# Nanobody design against a DUF4287 protein

The target was a DUF4287 domain-containing protein from Actinomycetes.

Target sequence: MTSPGRGPAISYPAIEKKYGKSIDEWMKIIGTSPLTKTGELVNWLKSDHQVGHGHAMALVHRYQQEKAGA

Starting nanobody, numbered sequentially along the chain: QVQLVESGGGLVQAGGSLRLSCAASRRIDNLVHMAWFRQAPGKEREFVAKIFWYDGSATYGDSVKGRFTISRDKGKNTVYLQMDSLKPEDTAVYYCAARSYRYSSGSYTKYNYWGQGTQVTVSS

A model of the two together, with the target as the first chain:
């Protein structure tokens, strides 16, 4: 099962396998960032955690969706 | 087995304040939100406030915005509800709830832990 809404573009299990961290661990990591805007968080994951662009977009999108609760 | 236990309810005059607490008996894995709901006799349960566990961001129901504040203490697995400028219409049983999530399980898409509630009575 991937993110809610329209069909998934990125596989969460693939992200977990590639980086060795669960999605919950990634949400905790993002929550520790002083940054709040989506683009800033995406760039931060890419630069500070060496996450690929597509995966960073998926993780941050997931974070913002869970935060909104929609 | 996680238990949510509310406290701090009571009787208060209109215009007064109360602070509710809700403690989880142990850490909840994959916790996304903790929230407060309320239910007055003969009415449907109403969303009051929620807090996003990862960063502490809060969301409020329209009827309580500007009067109620949700906060958390992650170290104590506790959420609080500060209720100011109370009105008789705020009289209800207040329930604490928690939503946890695992992306591979559909069973965690809604509030899946609930407390027994604490009574708040606001007299005019």
């Amino acid at each position: 099962m991937t993110s809610p809404g329209r069909g998934p573009a990125i596989s969460y299990p693939a992200i977990e396998k590639k980086y060795g961290k669960s999605i919950d661990e990634w949400m905790k990591i993002i929550g520790t960032s002083p940054l709040t805007k989506t683009g800033e968080l995406v760039n931060w994951l890419k630069s500070d955690h060496q996450v690929g662009h597509g995966h960073a977009m998926a993780l941050v999108h997931r974070y913002q969706q869970e935060k909104a609760g929609a | 087995q996680v238990q949510l236990v509310e406290s701090g309810g009571g009787l208060v005059q209109a215009g007064g304040s109360l602070r509710l607490s809700c403690a989880a008996s142990r850490r909840i894995d994959n916790l996304v939100h903790m929230a407060w709901f309320r239910q007055a006799p003969g009415k449907e349960r109403e969303f009051v406030a929620k807090i996003f566990w990862y960063d502490g961001s809060a969301t409020y129901g329209d009827s309580v915005k500007g009067r109620f504040t949700i906060s958390r203490d992650k170290g104590k697995n506790t959420v609080y509800l500060q209720m100011d400028s109370l009105k008789p219409e705020d009289t209800a049983v207040y329930y604490c709830a928690a939503r946890s999530y695992r992306y591979s399980s559909g069973s965690y898409t809604k509030y899946n832990y609930w407390g027994q509630g604490t009574q708040v009575t606001v007299s005019s």

Every structure and outcome here was computed, and none comes from a binding measurement.

## Step 1: N30I and S57V

The binder's N30, in CDR1, lay against target D24, and its S57, in CDR2, grazed target K67. With both mutated, predicted binding was weaker, and the starting design remained the running best. The variant could not be placed reliably on the target. Hydrophobic side chains may have been poor neighbours for these charged residues, though neither mutation was tested alone.

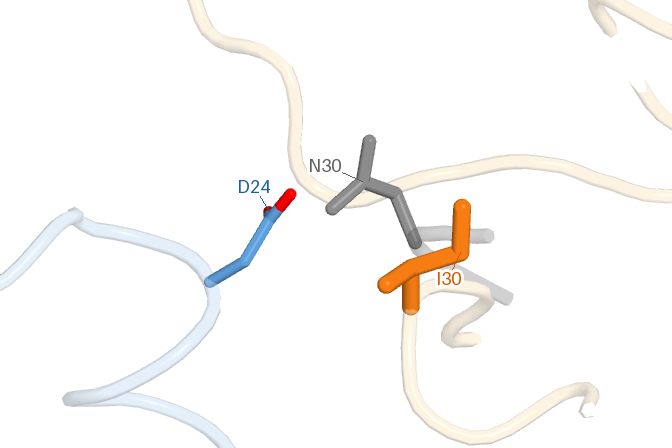
N30I near target D24, with the old side chain in gray, the new one in orange and target residues in blue. These views use one predicted model apiece and draw its polar contacts as dashes; the discussion ignores those that don't recur across predictions.

## Step 2: D55W

In CDR2, D55 formed a hydrogen bond with target Y63 and a salt bridge with target K67. Tryptophan weakened predicted binding and was dropped. No dependable binding mode emerged, probably because a bulky, neutral ring could not replace a small carboxylate paired with a lysine.

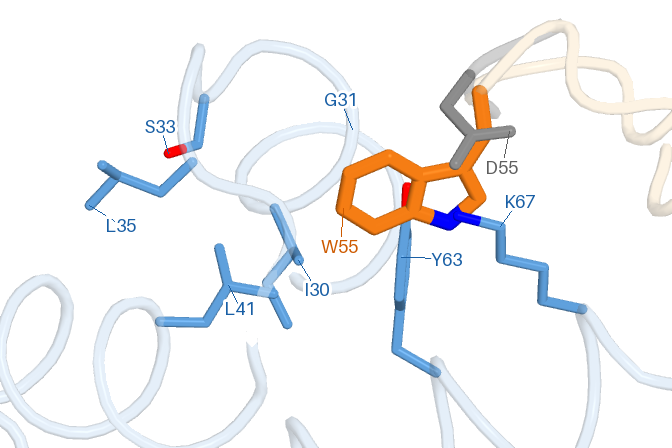
D55W overlaid on the earlier pose, with target residues including L35, Y63 and K67.

## Step 3: Y54D and Y101D

The binder's Y54, in CDR2, hydrogen-bonded to target D24 and rested against M27, K28 and Y63. Its Y101, in CDR3, lay along target R62 and hydrogen-bonded to it. The double mutant had weaker predicted binding and was set aside. Its position on the target was uncertain. Aspartate at 54 would have removed a broad contact and put negative charge near D24, but the two mutations' effects could not be separated.

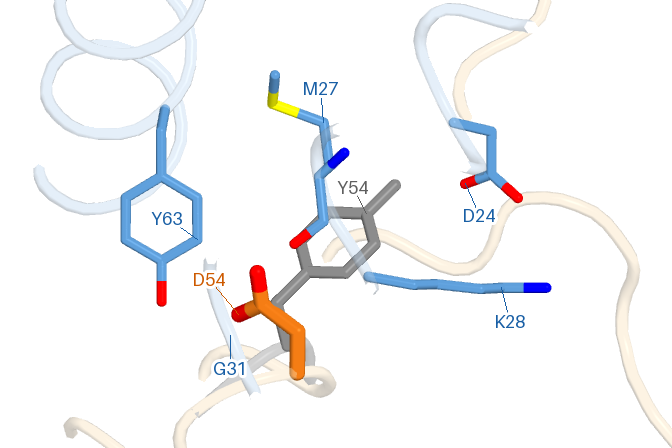
Y54D overlaid on the earlier pose, with target D24, M27, K28, G31 and Y63.

## Step 4: N30R and F52M

The binder's N30 touched target D24, while F52, in CDR2, sat against target Y63, E66 and K67. Predicted binding came out weaker, so the running best was unchanged. The complex was too uncertain to show whether arginine reached D24. Flexible methionine may have filled the space less well than a flat ring, although either mutation could have been responsible.

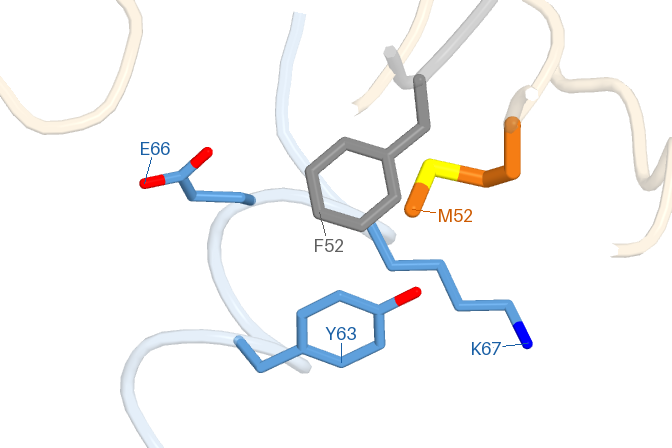
F52M with target Y63, E66 and K67.

## Step 5: Y101Q

The binder's Y101 leaned on target R62 and formed a hydrogen bond with it. Glutamine made predicted binding much stronger, and this variant became the running best.

Q101 hydrogen-bonded to target E66 instead. The backbone of binder R102 gained a hydrogen bond to target R62, and binder Y54 settled against target D24. Removing the bulky ring may have let CDR3 fit better against the helical surface, so the new bond to E66 need not have been the cause.

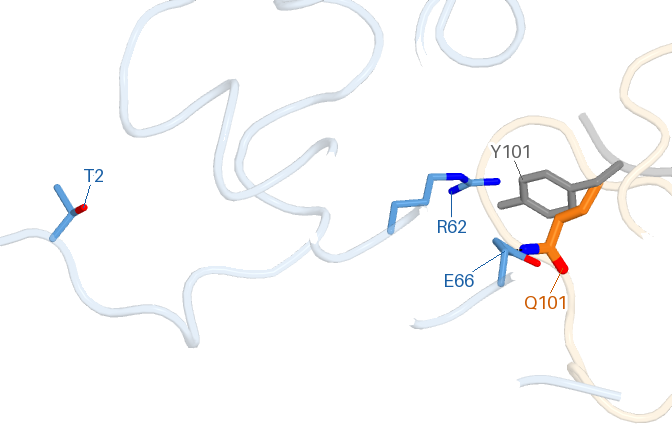
Y101Q with target T2, R62 and E66.

## Step 6: Y54F

The binder's Y54 hydrogen-bonded to target D24 and touched D24, M27 and K28. Without its hydroxyl, predicted binding was weaker, and tyrosine was kept.

F54 still contacted target M27 and K28, along with Y63, but could not bond to D24. Hydrogen bonds also disappeared from binder R99, R102 and Y103 to target E66, R62 and E16, respectively. The hydroxyl probably helped hold the whole nanobody in register.

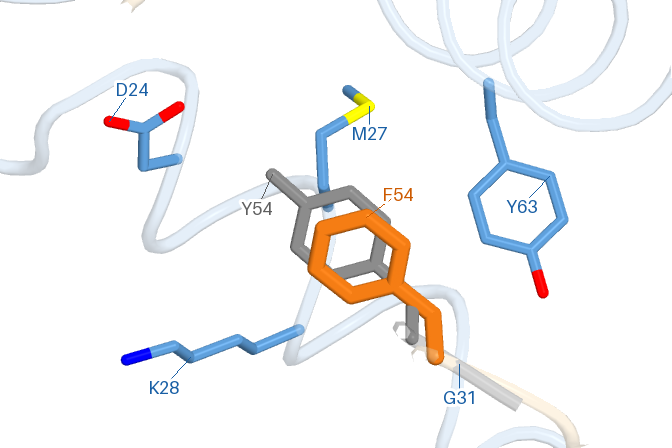
Y54F with target D24, M27, K28, G31 and Y63.

## Step 7: F52Y, Q101L and T109V

The binder's F52 contacted target Y63, E66 and K67, its Q101 hydrogen-bonded to E66, and its T109, in CDR3, brushed A70. Together the mutations gave much weaker predicted binding, and none was retained. No credible complex was obtained, so contacts could not show which mutation did the damage.

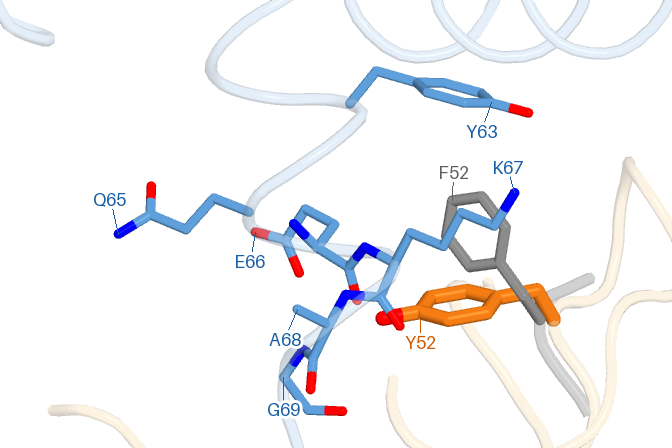
F52Y overlaid on the earlier pose, with target residues including Y63, E66 and K67.

## Step 8: F52Y

This step only added a hydroxyl to the binder ring that lay against target Y63, E66 and K67. Predicted binding was far weaker, and F52 stayed. The nanobody again lacked a well-defined position, so this mutation alone could account for step 7. The site may have had neither room nor a partner for the hydroxyl.

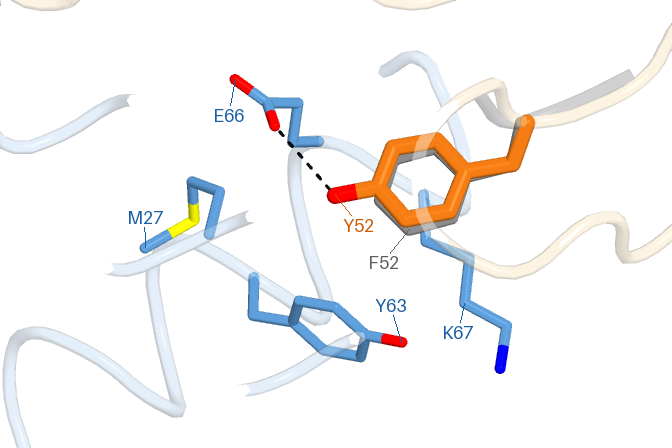
F52Y with target M27, Y63, E66 and K67.

## Step 9: F52N

Asparagine put a small polar group where the binder's ring had met target Y63, E66 and K67. The result was much weaker predicted binding, and the variant was discarded. Its placement was unreliable. An amide probably could not cover the target's tyrosine ring and the carbon stretches of its glutamate and lysine.

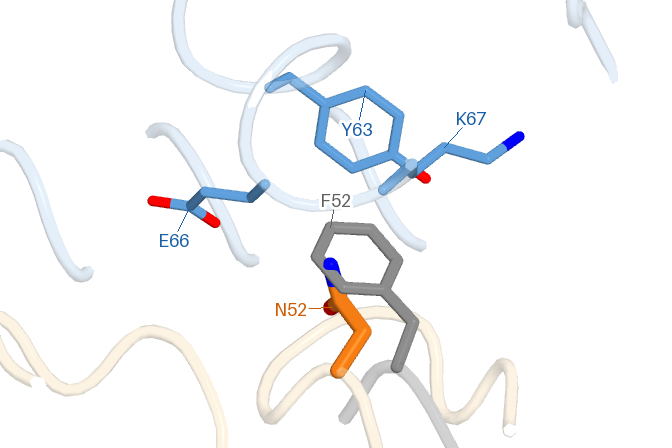
F52N with target Y63, E66 and K67.

## Step 10: F52L

Leucine kept the binder side chain facing target Y63, E66 and K67 hydrophobic, but made it branched. Predicted binding weakened sharply, leaving the step 5 design as the running best. No convincing pose was found. Hydrophobicity alone seemed insufficient, which pointed to a need for phenylalanine's flat shape and size.

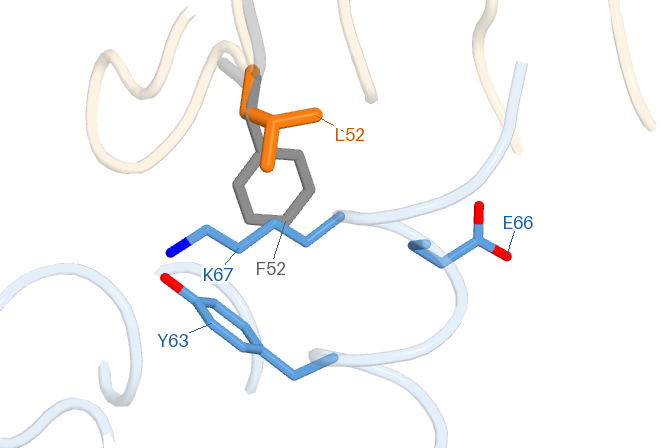
F52L overlaid on the earlier pose, with target Y63, E66 and K67.

## Step 11: R99D, R102K and Y103F

All these mutations lay in CDR3. The binder's R99 formed a salt bridge with target E66 and a hydrogen bond to its backbone, while R102 formed a salt bridge with target E16. Binder Y103 touched target Y12, P13, E16 and I23 and hydrogen-bonded to E16. The backbones of R102 and Y103 also bonded to target R62. Predicted binding was stronger, and the triple mutant became the running best.

The pose shifted, and F103 now lay among target Y12, I23, D24, M27, R62 and E66. K102 had no persistent contact, and D99 sat close to the like charge of E66. Binder H33 gained a hydrogen bond to the E66 backbone, and binder Q101 gained one to R62. Better burial of the ring at 103 may have outweighed the lost salt bridges, but this step isolated no single mutation.

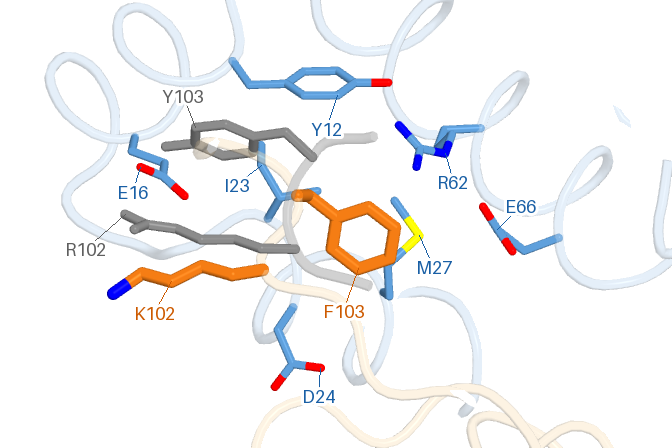
Y103F and R102K with target residues including Y12, E16, I23, M27 and R62.

## Step 12: Q101V

The binder's Q101 now hydrogen-bonded to both target R62 and E66. With valine, predicted binding was essentially unchanged, and the mutation was not adopted.

V101 made only glancing contact with those residues. Elsewhere, binder K50 and Y108 gained hydrogen bonds to the target's G69 backbone and E66, respectively, while binder S104 lost one to E16. Glutamine's bonds appeared dispensable, consistent with step 5 having helped by removing the ring.

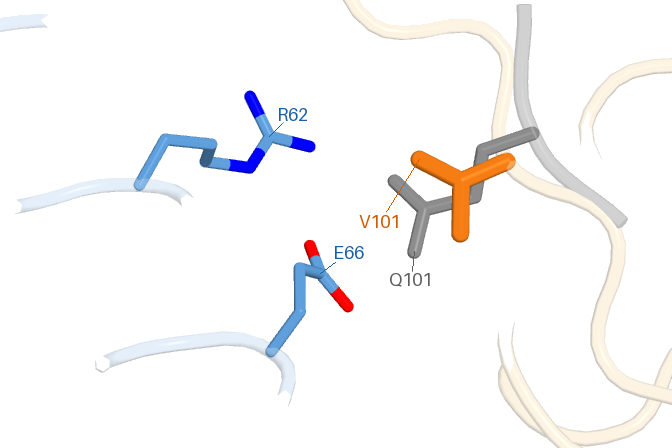
Q101V with target R62 and E66.

## Step 13: D99R

The binder's D99 faced another negative charge, target E66. Restoring arginine strengthened predicted binding, giving a new running best.

R99 recovered its salt bridge with E66 and its hydrogen bond to that residue's backbone, and it also touched target A70. Binder H33 moved its backbone partner from target E66 to K67, and binder K50 bonded to the G69 backbone. Turning repulsion into attraction was the likely benefit, suggesting that step 11 had improved despite R99D.

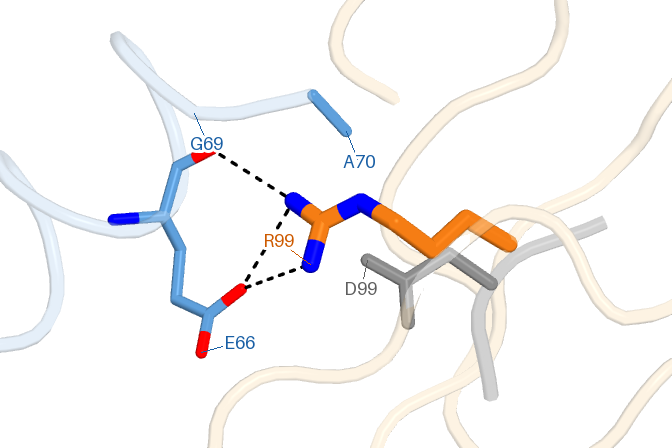
D99R with target E66, G69 and A70.

## Step 14: F103Y

The binder's F103 was nestled among target I23, D24, M27, R62 and E66. Putting the hydroxyl back made predicted binding much weaker, so phenylalanine was retained.

Y103 returned to target Y12, P13, E16 and I23, also touched M1, and regained its hydrogen bonds to E16 and R62. It no longer reached M27. The hydroxyl probably kept the ring out of the more hydrophobic site, and the added bonds did not compensate. This reversal supported Y103F as a source of the gain in step 11.

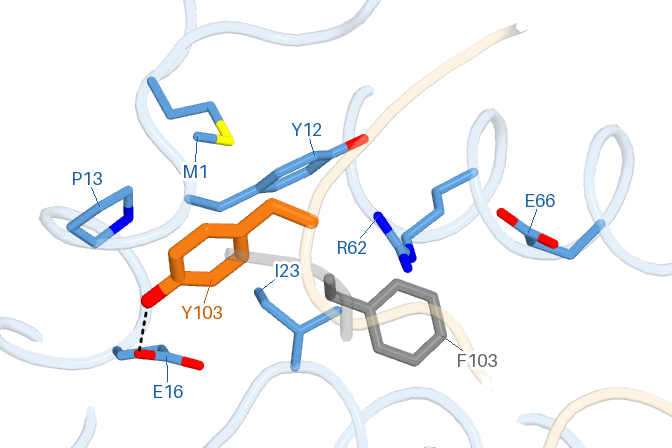
F103Y with target residues including Y12, P13, E16, I23 and R62.

## Step 15: F52Y

With CDR3 remodelled, the binder's F52 still lay against target Y63, E66 and K67. Tyrosine once more gave far weaker predicted binding and was rejected. The pose could not be resolved, suggesting that the CDR3 changes had not made this site any more tolerant of a hydroxyl.

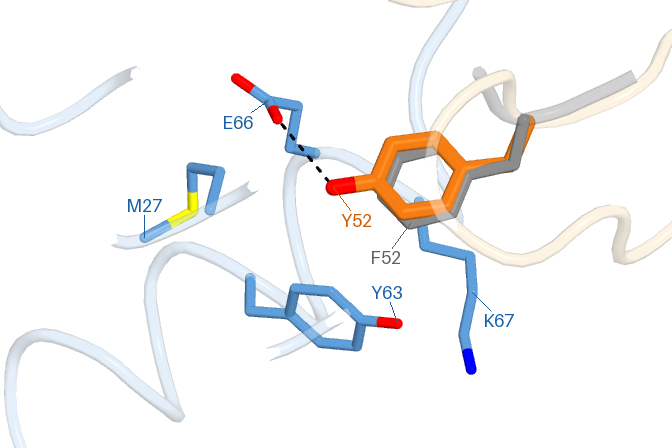
F52Y with target M27, Y63, E66 and K67.

## Step 16: F52Y and G106S

The mutation at binder F52, beside target Y63, E66 and K67, was paired with one at G106, a CDR3 residue that skimmed target R62. Predicted binding was much weaker, and neither was kept. There was no trustworthy pose. Because F52Y had done the same alone, the result showed only that serine did not rescue it.

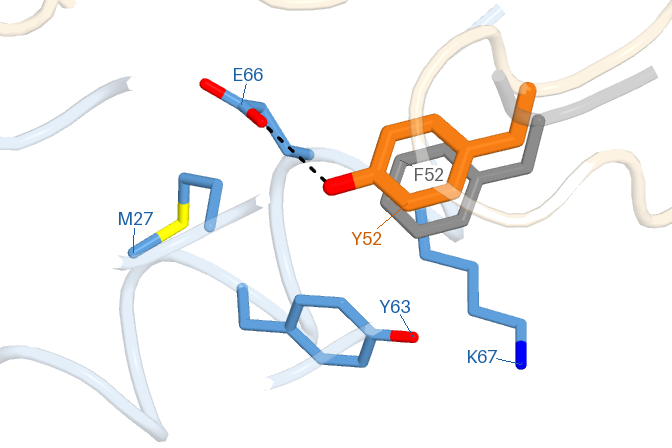
F52Y with target M27, Y63, E66 and K67.

## Step 17: H33A and Q101V

In CDR1, H33 rested on target K67 and hydrogen-bonded to its backbone, while the binder's Q101 hydrogen-bonded to target E66. This pair produced stronger predicted binding and became the running best.

A33 had no lasting target contact, and V101 only just reached target R62. Binder V32 now touched target E66, and framework F47 touched A70. Binder K50 gained a hydrogen bond to the E66 backbone and lost one to A68. Binder N30 lost most of its contact with D24, and R99 lost its bond to the E66 backbone. Smaller side chains may have let the target's helix end and tail settle closer. The neutral result for Q101V in step 12 pointed toward H33A, but that test used a different background, and H33A was never tried alone.

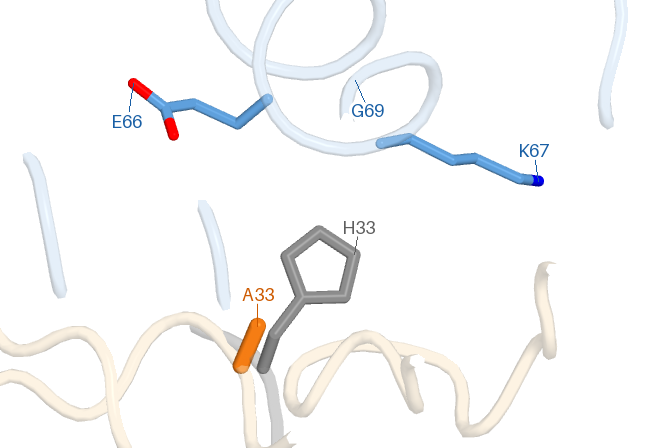
H33A with target E66, K67 and G69.

## Step 18: F52L

The binder's F52 had kept its contacts with target Y63, E66 and K67. Leucine left predicted binding far weaker and was not carried forward. As in step 10, the complex was poorly defined, again suggesting that a branched side chain could not stand in for the ring.

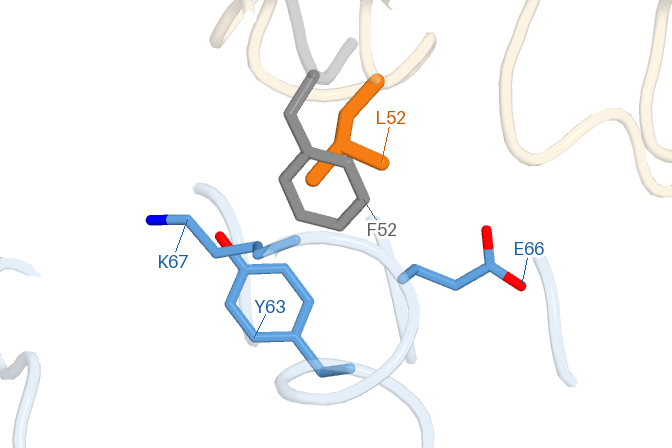
F52L with target Y63, E66 and K67.

## Step 19: N30Y, S57E and Y111F

The binder's N30 and S57 lightly touched target D24 and K67, respectively. Its Y111, in CDR3, lay against target A70 and hydrogen-bonded to its backbone. Much weaker predicted binding followed, and the running best stood. The variant could not be positioned with confidence. Losing the Y111 hydroxyl or crowding position 30 could have contributed, but the cause remained unresolved.

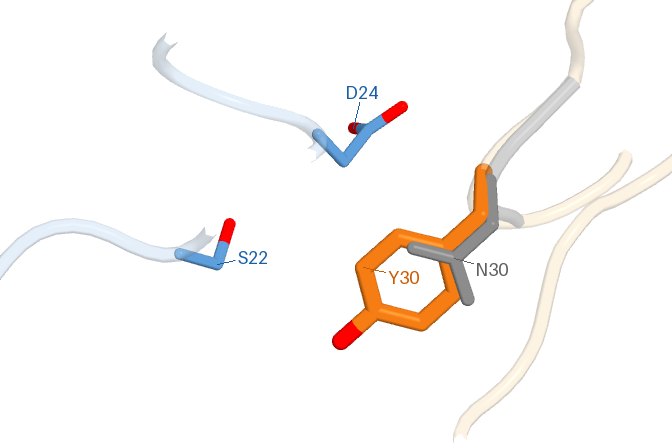
N30Y overlaid on the earlier pose, with target S22 and D24.

## The final design

The best design overall came from step 17 and differed from the start by H33A, Y101V, R102K and Y103F. Its predicted binding was much stronger than that of the starting nanobody, and its interface was modelled with confidence.

Final sequence: QVQLVESGGGLVQAGGSLRLSCAASRRIDNLVAMAWFRQAPGKEREFVAKIFWYDGSATYGDSVKGRFTISRDKGKNTVYLQMDSLKPEDTAVYYCAARSVKFSSGSYTKYNYWGQGTQVTVSS

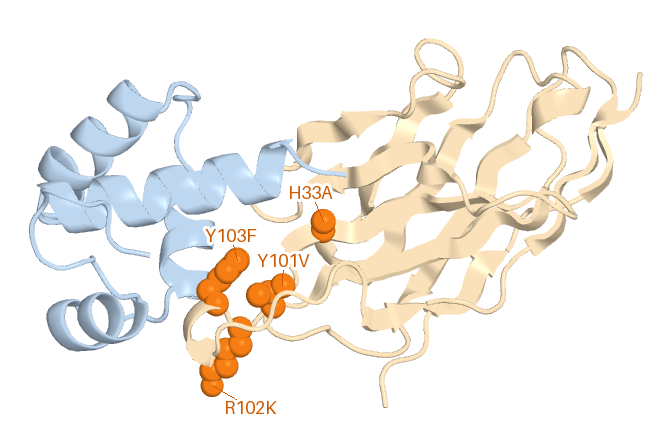
The final complex, with the target in pale blue, the binder in pale orange and the side chains that differ from the start as orange spheres.

## What this target wants from a binder

The predictions favored aromatic rings at binder positions 52, 54 and 103, set against the target's helices. Position 52 needed phenylalanine against target Y63, E66 and K67, and tolerated none of tyrosine, leucine or asparagine. Position 103 also favored phenylalanine, lying among target Y12, I23, M27, R62 and E66. Position 54 favored tyrosine, with its ring against target M27, K28 and Y63 and its hydroxyl bonded to D24.

Around these rings, the predictions favored complementary charges: binder D55 opposite target K67, and binder R99 opposite target E66. Binder K50 and Y111 bonded to the backbone at the target's C-terminal end, though neither was tested alone. Position 101 did better with glutamine than with tyrosine, and valine served about as well as glutamine. Alanine at 33 and lysine at 102 were accepted only alongside other mutations.

The changes to avoid, by these predictions, were a hydroxyl on the ring at 52 or 103, loss of the hydroxyl at 54, a bulky neutral residue at 55 and negative charge facing target E66.